# Shaping a helical minibinder against a MarR family regulator

A single cysteine, the only one in its chain, lay among the largely nonpolar side chains of the site considered here. The target was a MarR family DNA-binding transcriptional regulator from Selenomonas, and the binder was a three-helix protein of 70 residues.

Target sequence: MEAQVSPSLSQQFVEIMVLLHNNFGRQTQVPLPLNQFGVLCVLMDTQGLTITDISRQLNISKQQMTNIIDKLVSAGYVSKEPDPVDRRRLVITISRKGKKLLEEHMEQFRQRFESHAQNLTRDERQELATILRRYYELINKMFA

Starting binder sequence: SNKKSSIYLVMYAYYLASEAEEKYLKQGDKEKAELAYKVKIATFFLVGAPVEVVIEFIKELKEFLKELEK

Folding the sequences together gives this model.
């Protein structure tokens, strides 16, 4: 008789993440130079940051960040606005165009997932949705 | 704040680690490439984490990359 050792929880998690990487992460192109993309990502979560704040959060020099912001302004993805509290300070806000860029990038991931999900029956997709919801709850609990 | 991060910040962390992995593979530095790969896979643990946690992770990753450039 041969007993099969089941993978540990952490091993199973890593295997799933590698599978996702191979089928989604490797095939997705970043729509902007990575530093520009990162600025938009920060601003999506925390609107109204100064250049100094963004530089600190992303660990990019203020000199380099100024150049990055100028490029994003020129492309219409962010705007510089006076801080309502301290008019001498400029805050950077993500524009509607910048939000749309990020949302369209995420839509590419969604469309690729849906394409692969067509290999599942409707019942299997519903089961997967339940599993993903419970996974999200447990992950939140782990980080609580 | 305990505000949960958006998927976009986690994607950024993933792309940073992926860029580092690719760089070290091209340089033939298997040890650094393997570390970057493990960090890349670990970014999936950030899904749903507070914004501050993900940002601190990104800062540490960028600092790590700066040190490796030396």
């Amino acid at each position: 008789m041969e007993a099969q050792v089941s993978p540990s929880l952490s091993q199973q998690f890593v295997e799933i993440m590698v599978l996702l990487h191979n089928n989604f992460g490797r095939q997705t192109q970043v729509p902007l130079p990575l530093n520009q993309f990162g600025v938009l990502c920060v601003l999506m979560d925390t609107q109204g940051l100064t250049i100094t704040d963004i530089s600190r959060q992303l660990n990019i020099s203020k000199q380099q960040m100024t150049n990055i912001i100028d490029k994003l302004v020129s492309a219409g993805y962010v705007s510089k606005e006076p801080d309502p509290v301290d008019r001498r300070r400029l805050v950077i806000t993500i524009s509607r165009k910048g939000k749309k860029l990020l949302e369209e990038h995420m839509e590419q991931f969604r469309q690729r997932f849906e394409s692969h999900a067509q290999n599942l029956t409707r019942d299997e997709r519903q089961e997967l949705a339940t599993i993903l919801r419970r996974y999200y709850e447990l992950i939140n609990k782990m980080f609580a | 704040s305990n505000k949960k991060s958006s998927i976009y910040l986690v994607m950024y962390a993933y792309y940073l680690a992926s860029e580092a992995e690719e760089k070290y593979l091209k340089q033939g530095d298997k040890e650094k490439a393997e570390l970057a790969y493990k960090v890349k896979i670990a970014t999936f643990f950030l899904v749903g984490a507070p914004v501050e946690v993900v940002i601190e992770f990104i800062k540490e990753l960028k600092e790590f990359l700066k040190e490796l450039e030396k």

All structures and shifts in binding described here came from computation, not from measurement. Each candidate made two changes to the incumbent, the best design up to that point. Headings name binder residues, and their contact partners belong to the target.

## Leucine in place of Tyr15, asparagine in place of Ile55

Tyr15, on the binder's first helix, lay against the target's Val30 and Phe37 and hydrogen-bonded to His105. Ile55, on the third helix, rested on Gln57. Computed binding went down, and the starting design remained the incumbent. The candidate could not be placed reliably on the target, so no contacts were available to explain the loss.

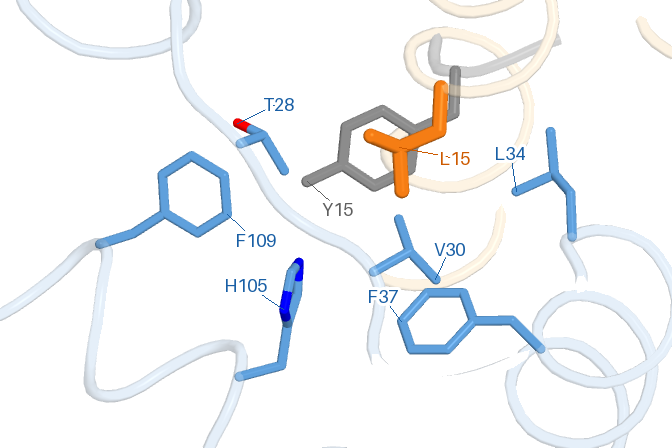
Leucine in place of Tyr15 near the target's Val30, Phe37 and His105, with the old side chain gray, the new one orange and target residues blue. Only one of the repeated predictions is pictured each time, with dashes for its possible hydrogen bonds; the discussion ignores those that don't recur across predictions.

## Glutamate in place of Met11, leucine in place of Phe45

Met11, on the first helix, touched the target's His105, Met106 and Phe109, while Phe45, on the second, touched Phe13 and Phe143. Predicted binding was essentially unchanged, and neither change was kept. Leu45 retained Phe13. Glu11 met Phe37 and hydrogen-bonded to His105, just as the binder's Tyr15 lost both interactions. One side chain may simply have stood in for the other.

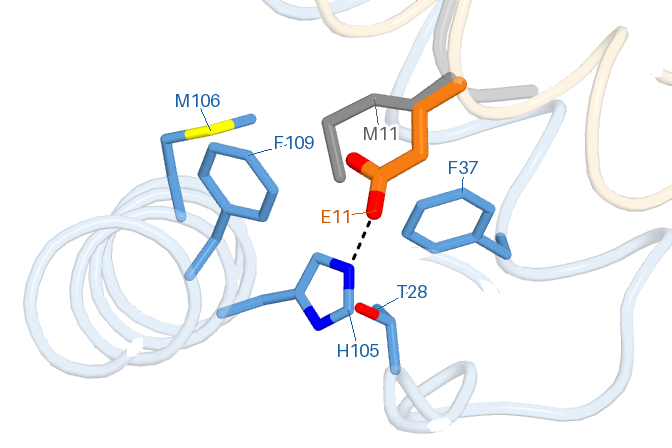
Glutamate in place of Met11, with the target's Phe37, His105, Met106 and Phe109.

## Glutamate in place of Lys4, lysine in place of Val51

Lys4, near the binder's amino terminus, hydrogen-bonded to the target's Asn140, and Val51, on the third helix, leaned on Asp45. Computed binding went up sharply, making this candidate the incumbent. Glu4 had no lasting partner, and Lys51 only grazed Met44, Asp45 and Thr46. Elsewhere, the binder's Ser5 bonded to Tyr136, and its Pro50 and Val53 reached Phe143. Better seating, or a positive charge near Asp45, may have helped, but the two changes could not be separated.

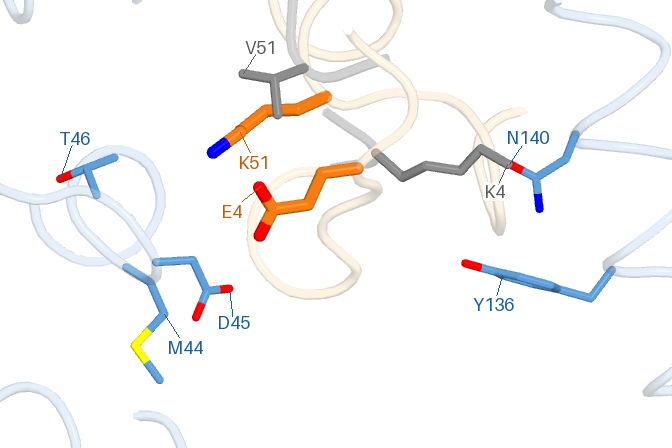
Lysine in place of Val51 and glutamate in place of Lys4, with the target's Met44, Asp45, Thr46 and Asn140.

## Phenylalanine in place of Tyr15, glutamine in place of Glu19

Tyr15 touched the target's Val30, Phe37 and His105, hydrogen-bonding to the last. Glu19, a turn along, lay on Leu34. Predicted binding was reduced, so the incumbent stood. Gln19 kept Leu34, and Phe15 met Thr28, Val30 and Phe37 but lost His105. Phenylalanine lacks tyrosine's hydroxyl, and here nothing replaced its hydrogen bond, a plausible cause of the decline.

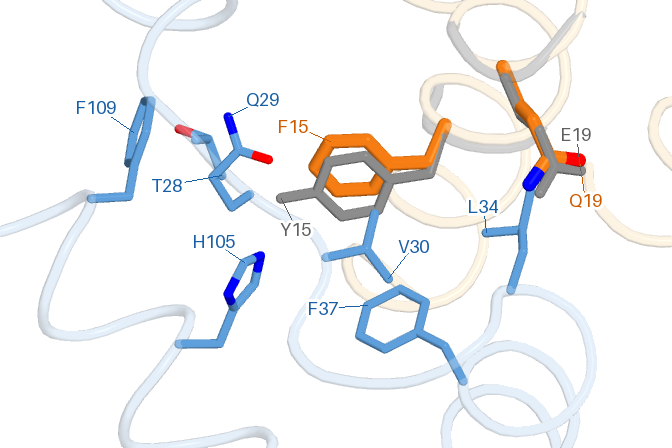
Phenylalanine in place of Tyr15 and glutamine in place of Glu19, with the target's Val30, Leu34, Phe37 and His105.

## Histidine in place of Tyr12, lysine in place of Glu63

Tyr12, on the first helix, spanned the target's Leu34, Phe37, Gly38, Cys41 and Leu58. Glu63, on the third, hydrogen-bonded to Asn59. Computed binding fell steeply, and the candidate was dropped. His12 no longer reached Phe37 or Leu58, and Lys63 hardly met Asn59. A smaller, more polar ring probably suited this nonpolar patch poorly, though the lost hydrogen bond could also have mattered.

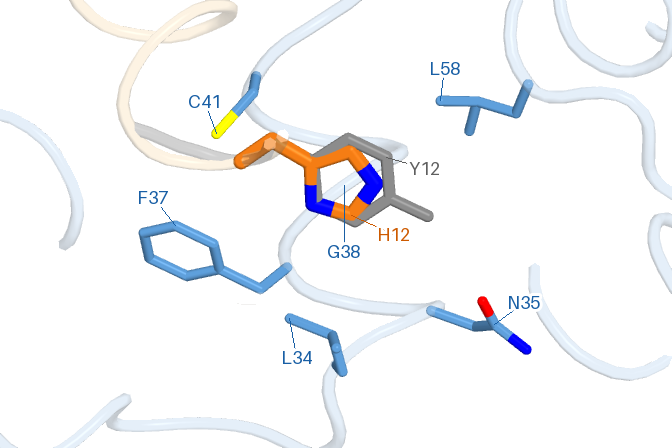
Histidine in place of Tyr12, with the target's Leu34, Phe37, Gly38, Cys41 and Leu58.

## Isoleucine in place of Tyr8, leucine in place of Val47

Tyr8, on the first helix, sat among the target's Cys41, Met44, Leu102 and Met106, whereas Val47, in a loop, merely brushed Ile139. Predicted binding held about level, and the incumbent stayed. Ile8 kept Cys41 and Met106 and exchanged the others for Phe37, while Leu47 remained peripheral. This pocket apparently did not require an aromatic ring.

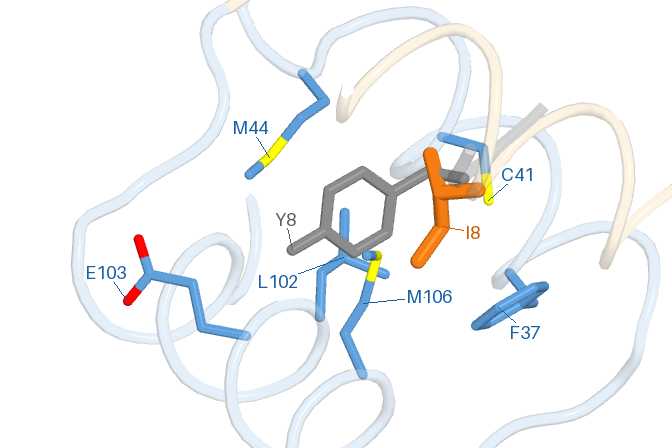
Isoleucine in place of Tyr8, with the target's Phe37, Cys41, Met44, Leu102 and Met106.

## Glutamate in place of Tyr8, lysine in place of Ile58

Tyr8 occupied that same pocket, and the binder's Ile58, on the third helix, made glancing contact with the target's Gln57. There was a large drop in computed binding, and both changes were discarded. No dependable model of the complex emerged. Burying a carboxylate among nonpolar side chains is costly, so Glu8 was a likely culprit, although no contacts could confirm it.

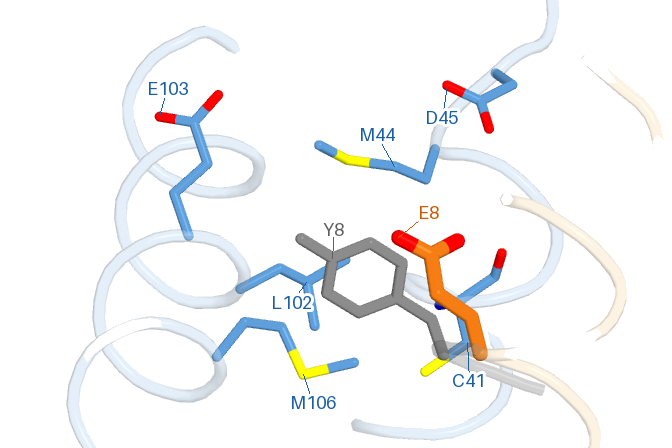
Glutamate in place of Tyr8, with the target's Cys41, Met44, Leu102 and Met106.

## Leucine in place of Met11, phenylalanine in place of Tyr12

Met11 touched the target's His105, Met106 and Phe109, and Tyr12 covered the patch around Gly38. Predicted binding scarcely moved, leaving the incumbent in place. Leu11 settled against Phe37 and Phe109, while Phe12 preserved every contact of the tyrosine. At position 12, the ring seemed to matter more than the hydroxyl.

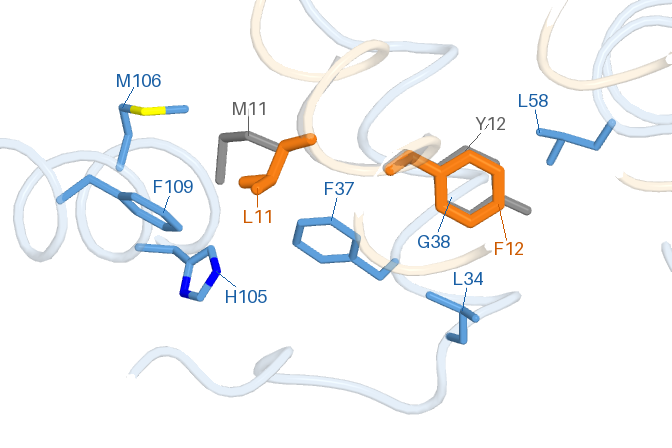
Phenylalanine in place of Tyr12 and leucine in place of Met11, with the target's Leu34, Phe37, Gly38 and Phe109.

## Alanine in place of Lys40, aspartate in place of Glu63

Lys40, on the second helix, lay against the target's His21 and hydrogen-bonded to it, while Glu63 bonded to Asn59. Predicted binding was greatly improved, and this became the incumbent. Ala40 all but let go of His21, and Asp63 kept the Asn59 bond with a shorter side chain. The binder's Tyr14 gained a bond to the Arg26 backbone, and its Tyr15 added Thr28 and Leu34. Removing the long lysine may have let the first helix settle closer, but neither change was tested alone.

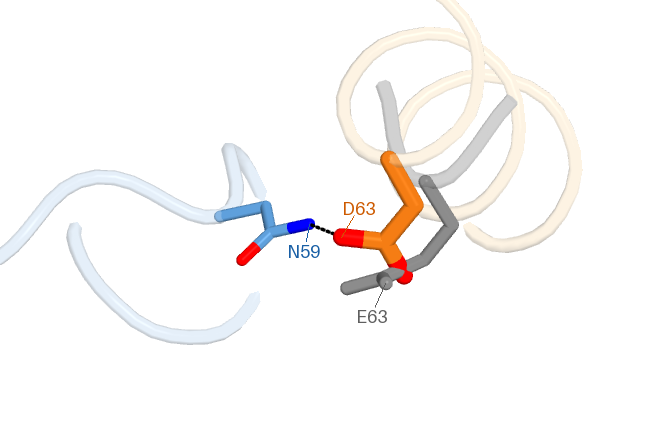
Aspartate in place of Glu63, with the target's Asn59.

## Serine in place of Tyr15, glutamine in place of Glu22

Tyr15 now touched the target's Thr28, Val30, Leu34, Phe37 and His105, keeping its hydrogen bond. Glu22, farther along the helix, formed a salt bridge with Arg26. Computed binding declined, and the candidate was set aside. Gln22 still met Arg26 and bonded to its backbone, but Ser15 only skimmed Val30, Leu34 and Phe37. A hydroxyl without the ring's bulk and reach was apparently insufficient.

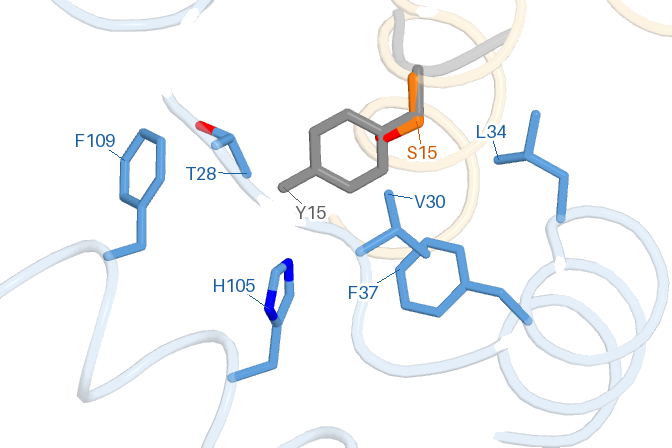
Serine in place of Tyr15, with the target's Val30, Leu34, Phe37 and His105.

## Asparagine in place of Asp29, glycine in place of Phe45

Asp29, in a binder loop, had no consistent partner, and Phe45 now rested on the target's Met17. The pair left predicted binding much as it was and was not adopted. Neither new residue held a contact. Since an entire ring had gone without evident cost, position 45 probably contributed little.

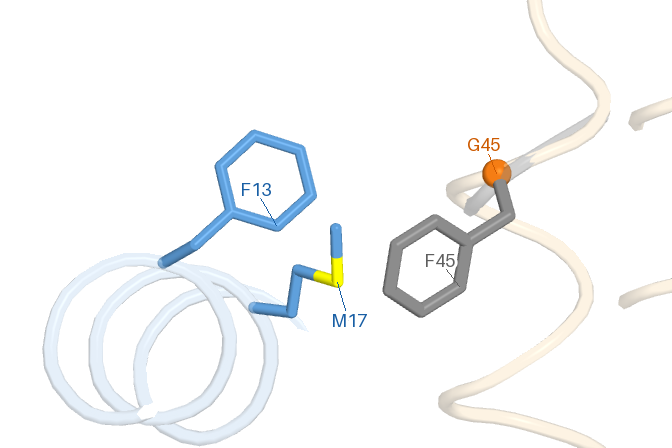
Glycine in place of Phe45, with the target's Phe13 and Met17.

## Alanine in place of Glu22, tryptophan in place of Phe45

Glu22 paired with the target's Arg26, and Phe45 touched Met17. Computed binding stayed about the same, as did the incumbent. Ala22 gave up the salt bridge, while Trp45 reached Phe13 as well as Met17. Either the effects cancelled or, more simply, neither interaction counted for much.

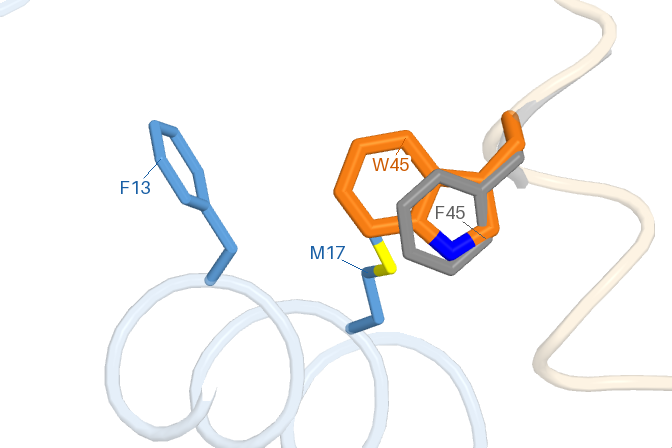
Tryptophan in place of Phe45, with the target's Phe13 and Met17.

## Lysine in place of Tyr15, tryptophan in place of Leu16

Tyr15 bridged the target's Thr28 and Val30 to Leu34, Phe37 and His105, while neighboring Leu16 just brushed Leu34. Predicted binding was severely reduced, and the candidate went no further. Lys15 touched Val30 and bonded to the Thr28 backbone but lost the other partners. Trp16 met Leu34 and Asn35, while the binder's Glu19 left Leu34. A flexible, charged chain probably replaced the ring poorly, and tryptophan may have added crowding.

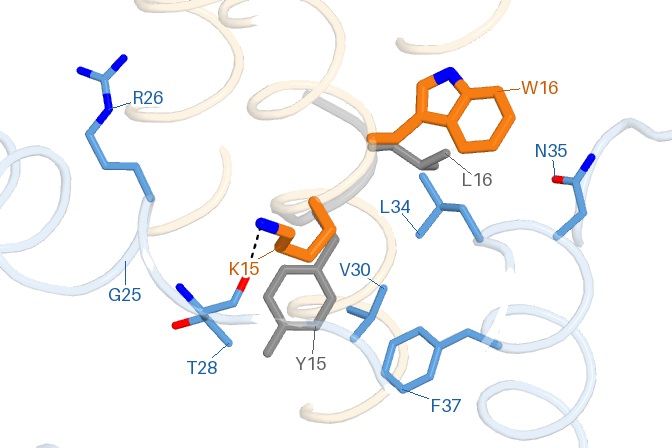
Lysine in place of Tyr15 and tryptophan in place of Leu16, with the target's Thr28, Val30, Leu34 and Asn35.

## Leucine in place of Ile41, glutamine in place of Ile55

Ile41, on the second helix, touched the target's Met17, Val18 and His21, and Ile55 touched Gln57. Computed binding went down, so neither change was retained. Leu41 kept the same partners, and Gln55 even added a hydrogen bond to Gln57. The binder's Met11 lost Phe109 and its Lys59 lost Gln57, hinting at a shifted fit, but the local contacts did not explain the result.

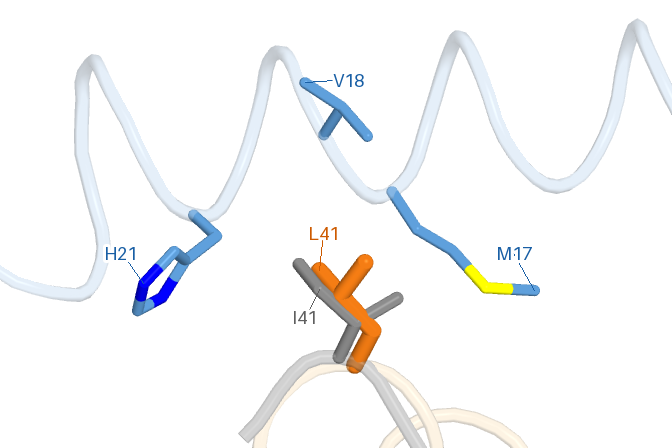
Leucine in place of Ile41, with the target's Met17, Val18 and His21.

## Methionine in place of Tyr12, phenylalanine in place of Leu16

Tyr12 lay across the target's Leu34, Phe37, Gly38 and Leu58, with Leu16 at the edge of Leu34. This pairing reduced predicted binding and was rejected. Met12 exchanged Leu58 for Cys41, and Phe16 took up Leu34 and Leu58. However, the binder's Ile7, Leu9 and Met11 all lost contacts. A flat ring at position 12 may have seated the helix better than a flexible chain, or the bulkier Phe16 may have displaced it.

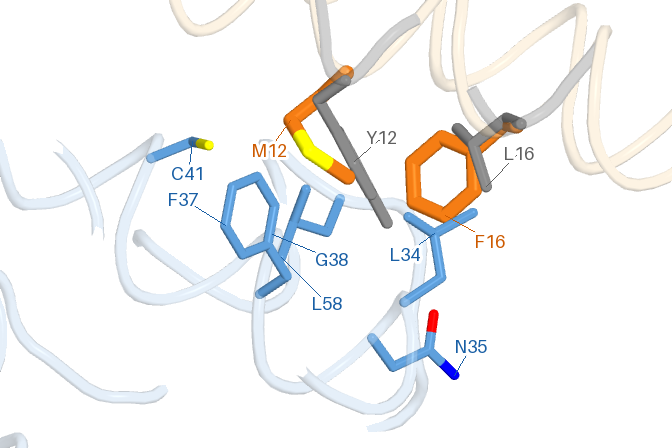
Methionine in place of Tyr12 and phenylalanine in place of Leu16, with the target's Leu34, Phe37, Gly38 and Leu58.

## Leucine in place of Glu19, isoleucine in place of Tyr37

Glu19 touched the target's Leu34, and the binder's Tyr37, on the second helix, touched His21. Computed binding dropped, and the incumbent held. Both new residues kept those partners, but the binder's Ile41 and Phe44 lost His21, and Phe44 also lost Leu20. The tyrosine may have helped position the second helix, though Leu19 could not be ruled out as the cause.

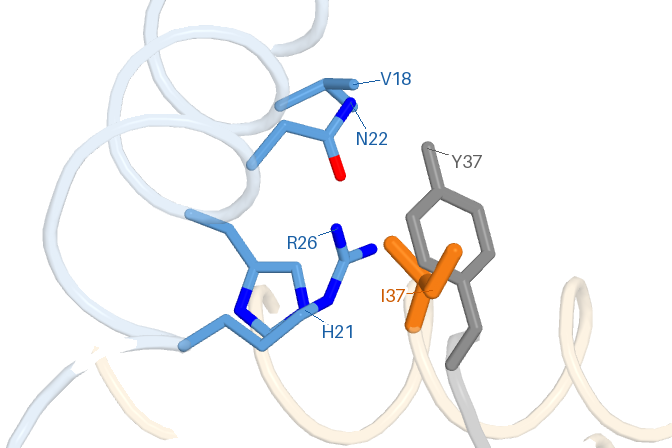
Isoleucine in place of Tyr37, with the target's Val18 and His21.

## Alanine in place of Leu25, lysine in place of Phe45

Leu25, on the first helix, lightly met the target's Arg26, and Phe45 lay on Met17. No appreciable shift in predicted binding followed, and the changes were not kept. Ala25 made no lasting contact, while Lys45 still reached Met17. Position 45 had now tolerated small, large and charged residues, as might be expected at an interface's rim.

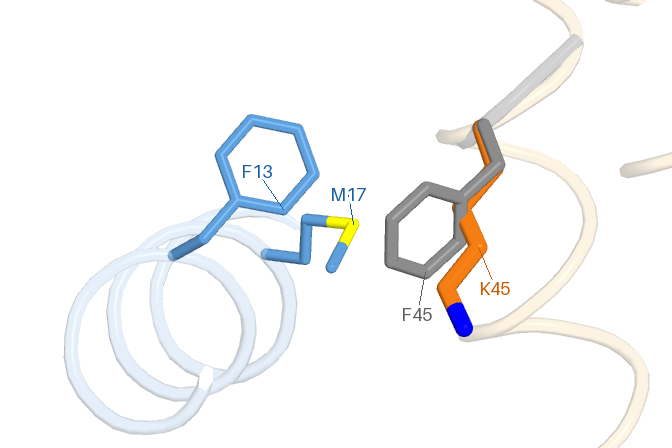
Lysine in place of Phe45, with the target's Phe13 and Met17.

## Leucine in place of Met11, isoleucine in place of Tyr15

Met11 rested on the target's Met106 and Phe109, and Tyr15 stretched from Thr28 to His105. Predicted binding was reduced, and the incumbent remained. Leu11 made only faint contacts. Ile15 kept Thr28, Val30 and Phe37 but lost Leu34 and His105. Because Leu11 had been tolerated in an earlier pairing, losing the tyrosine was the likelier cause.

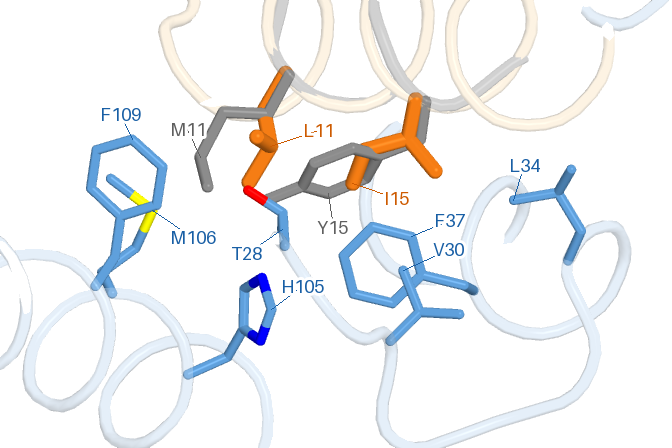
Isoleucine in place of Tyr15 and leucine in place of Met11, with the target's Val30, Phe37, His105 and Met106.

## Leucine in place of Tyr8, valine in place of Lys62

Tyr8 touched the target's Cys41, Met44, Leu102 and Met106. Lys62, on the third helix, lay against Leu58 and Asn59 and bonded to the Leu58 backbone. Computed binding went up, and the candidate became the incumbent. Leu8 kept all the tyrosine's partners, Val62 kept Asn59, and the binder's Ile58 moved onto Leu58. Leucine may have filled the pocket without burying a hydroxyl, though Val62 could share the credit. The gain came despite the binder's Glu4 now lying near the like-charged Asp45.

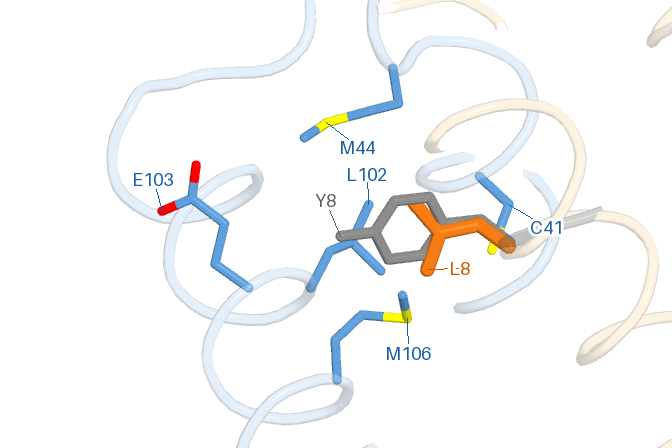
Leucine in place of Tyr8, with the target's Cys41, Met44, Leu102 and Met106.

## The resulting design

That candidate was the best overall, with a confidently modelled interface and predicted binding far above the start. It carried forward Glu4, Leu8, Ala40, Lys51, Val62 and Asp63.

Final binder sequence: SNKESSILLVMYAYYLASEAEEKYLKQGDKEKAELAYKVAIATFFLVGAPKEVVIEFIKELVDFLKELEK

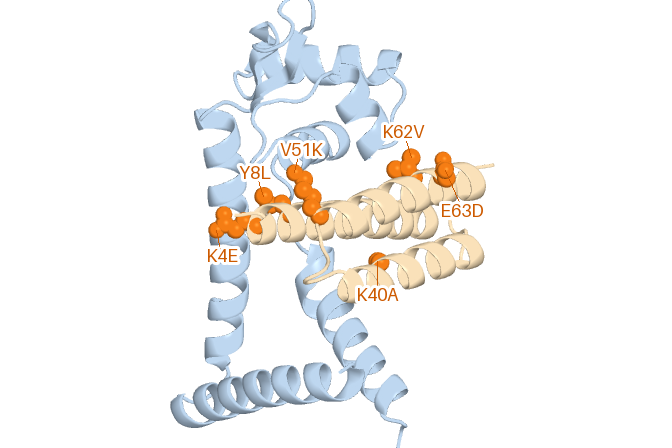
The final complex, with the target pale blue, the binder pale orange and side chains that differ from the start as orange spheres.

## What the target wanted from a binder

Binder positions 8, 12 and 15 appeared to carry the interface. At 8, the predictions favored a nonpolar side chain for the pocket around the target's Cys41 and Met106, with leucine in the best design. At 12, they favored tyrosine or phenylalanine over the target's Gly38. At 15, they favored tyrosine, whose ring met Val30 and Phe37 while it hydrogen-bonded to His105. Every candidate that replaced it lost ground, although each carried another change too.

Around this core, the predictions favored keeping the binder's Tyr37 and Ile41 against the target's His21, and Ile55 against Gln57. Alanine at 40 with aspartate at 63, and glutamate at 4 with lysine at 51, were favored as pairs. Binder positions 11, 22 and especially 45 appeared permissive. The predictions weighed against charge at 8 or 15, histidine or methionine at 12, and bulky rings at 16, though those rings were tried only alongside the loss of a central tyrosine.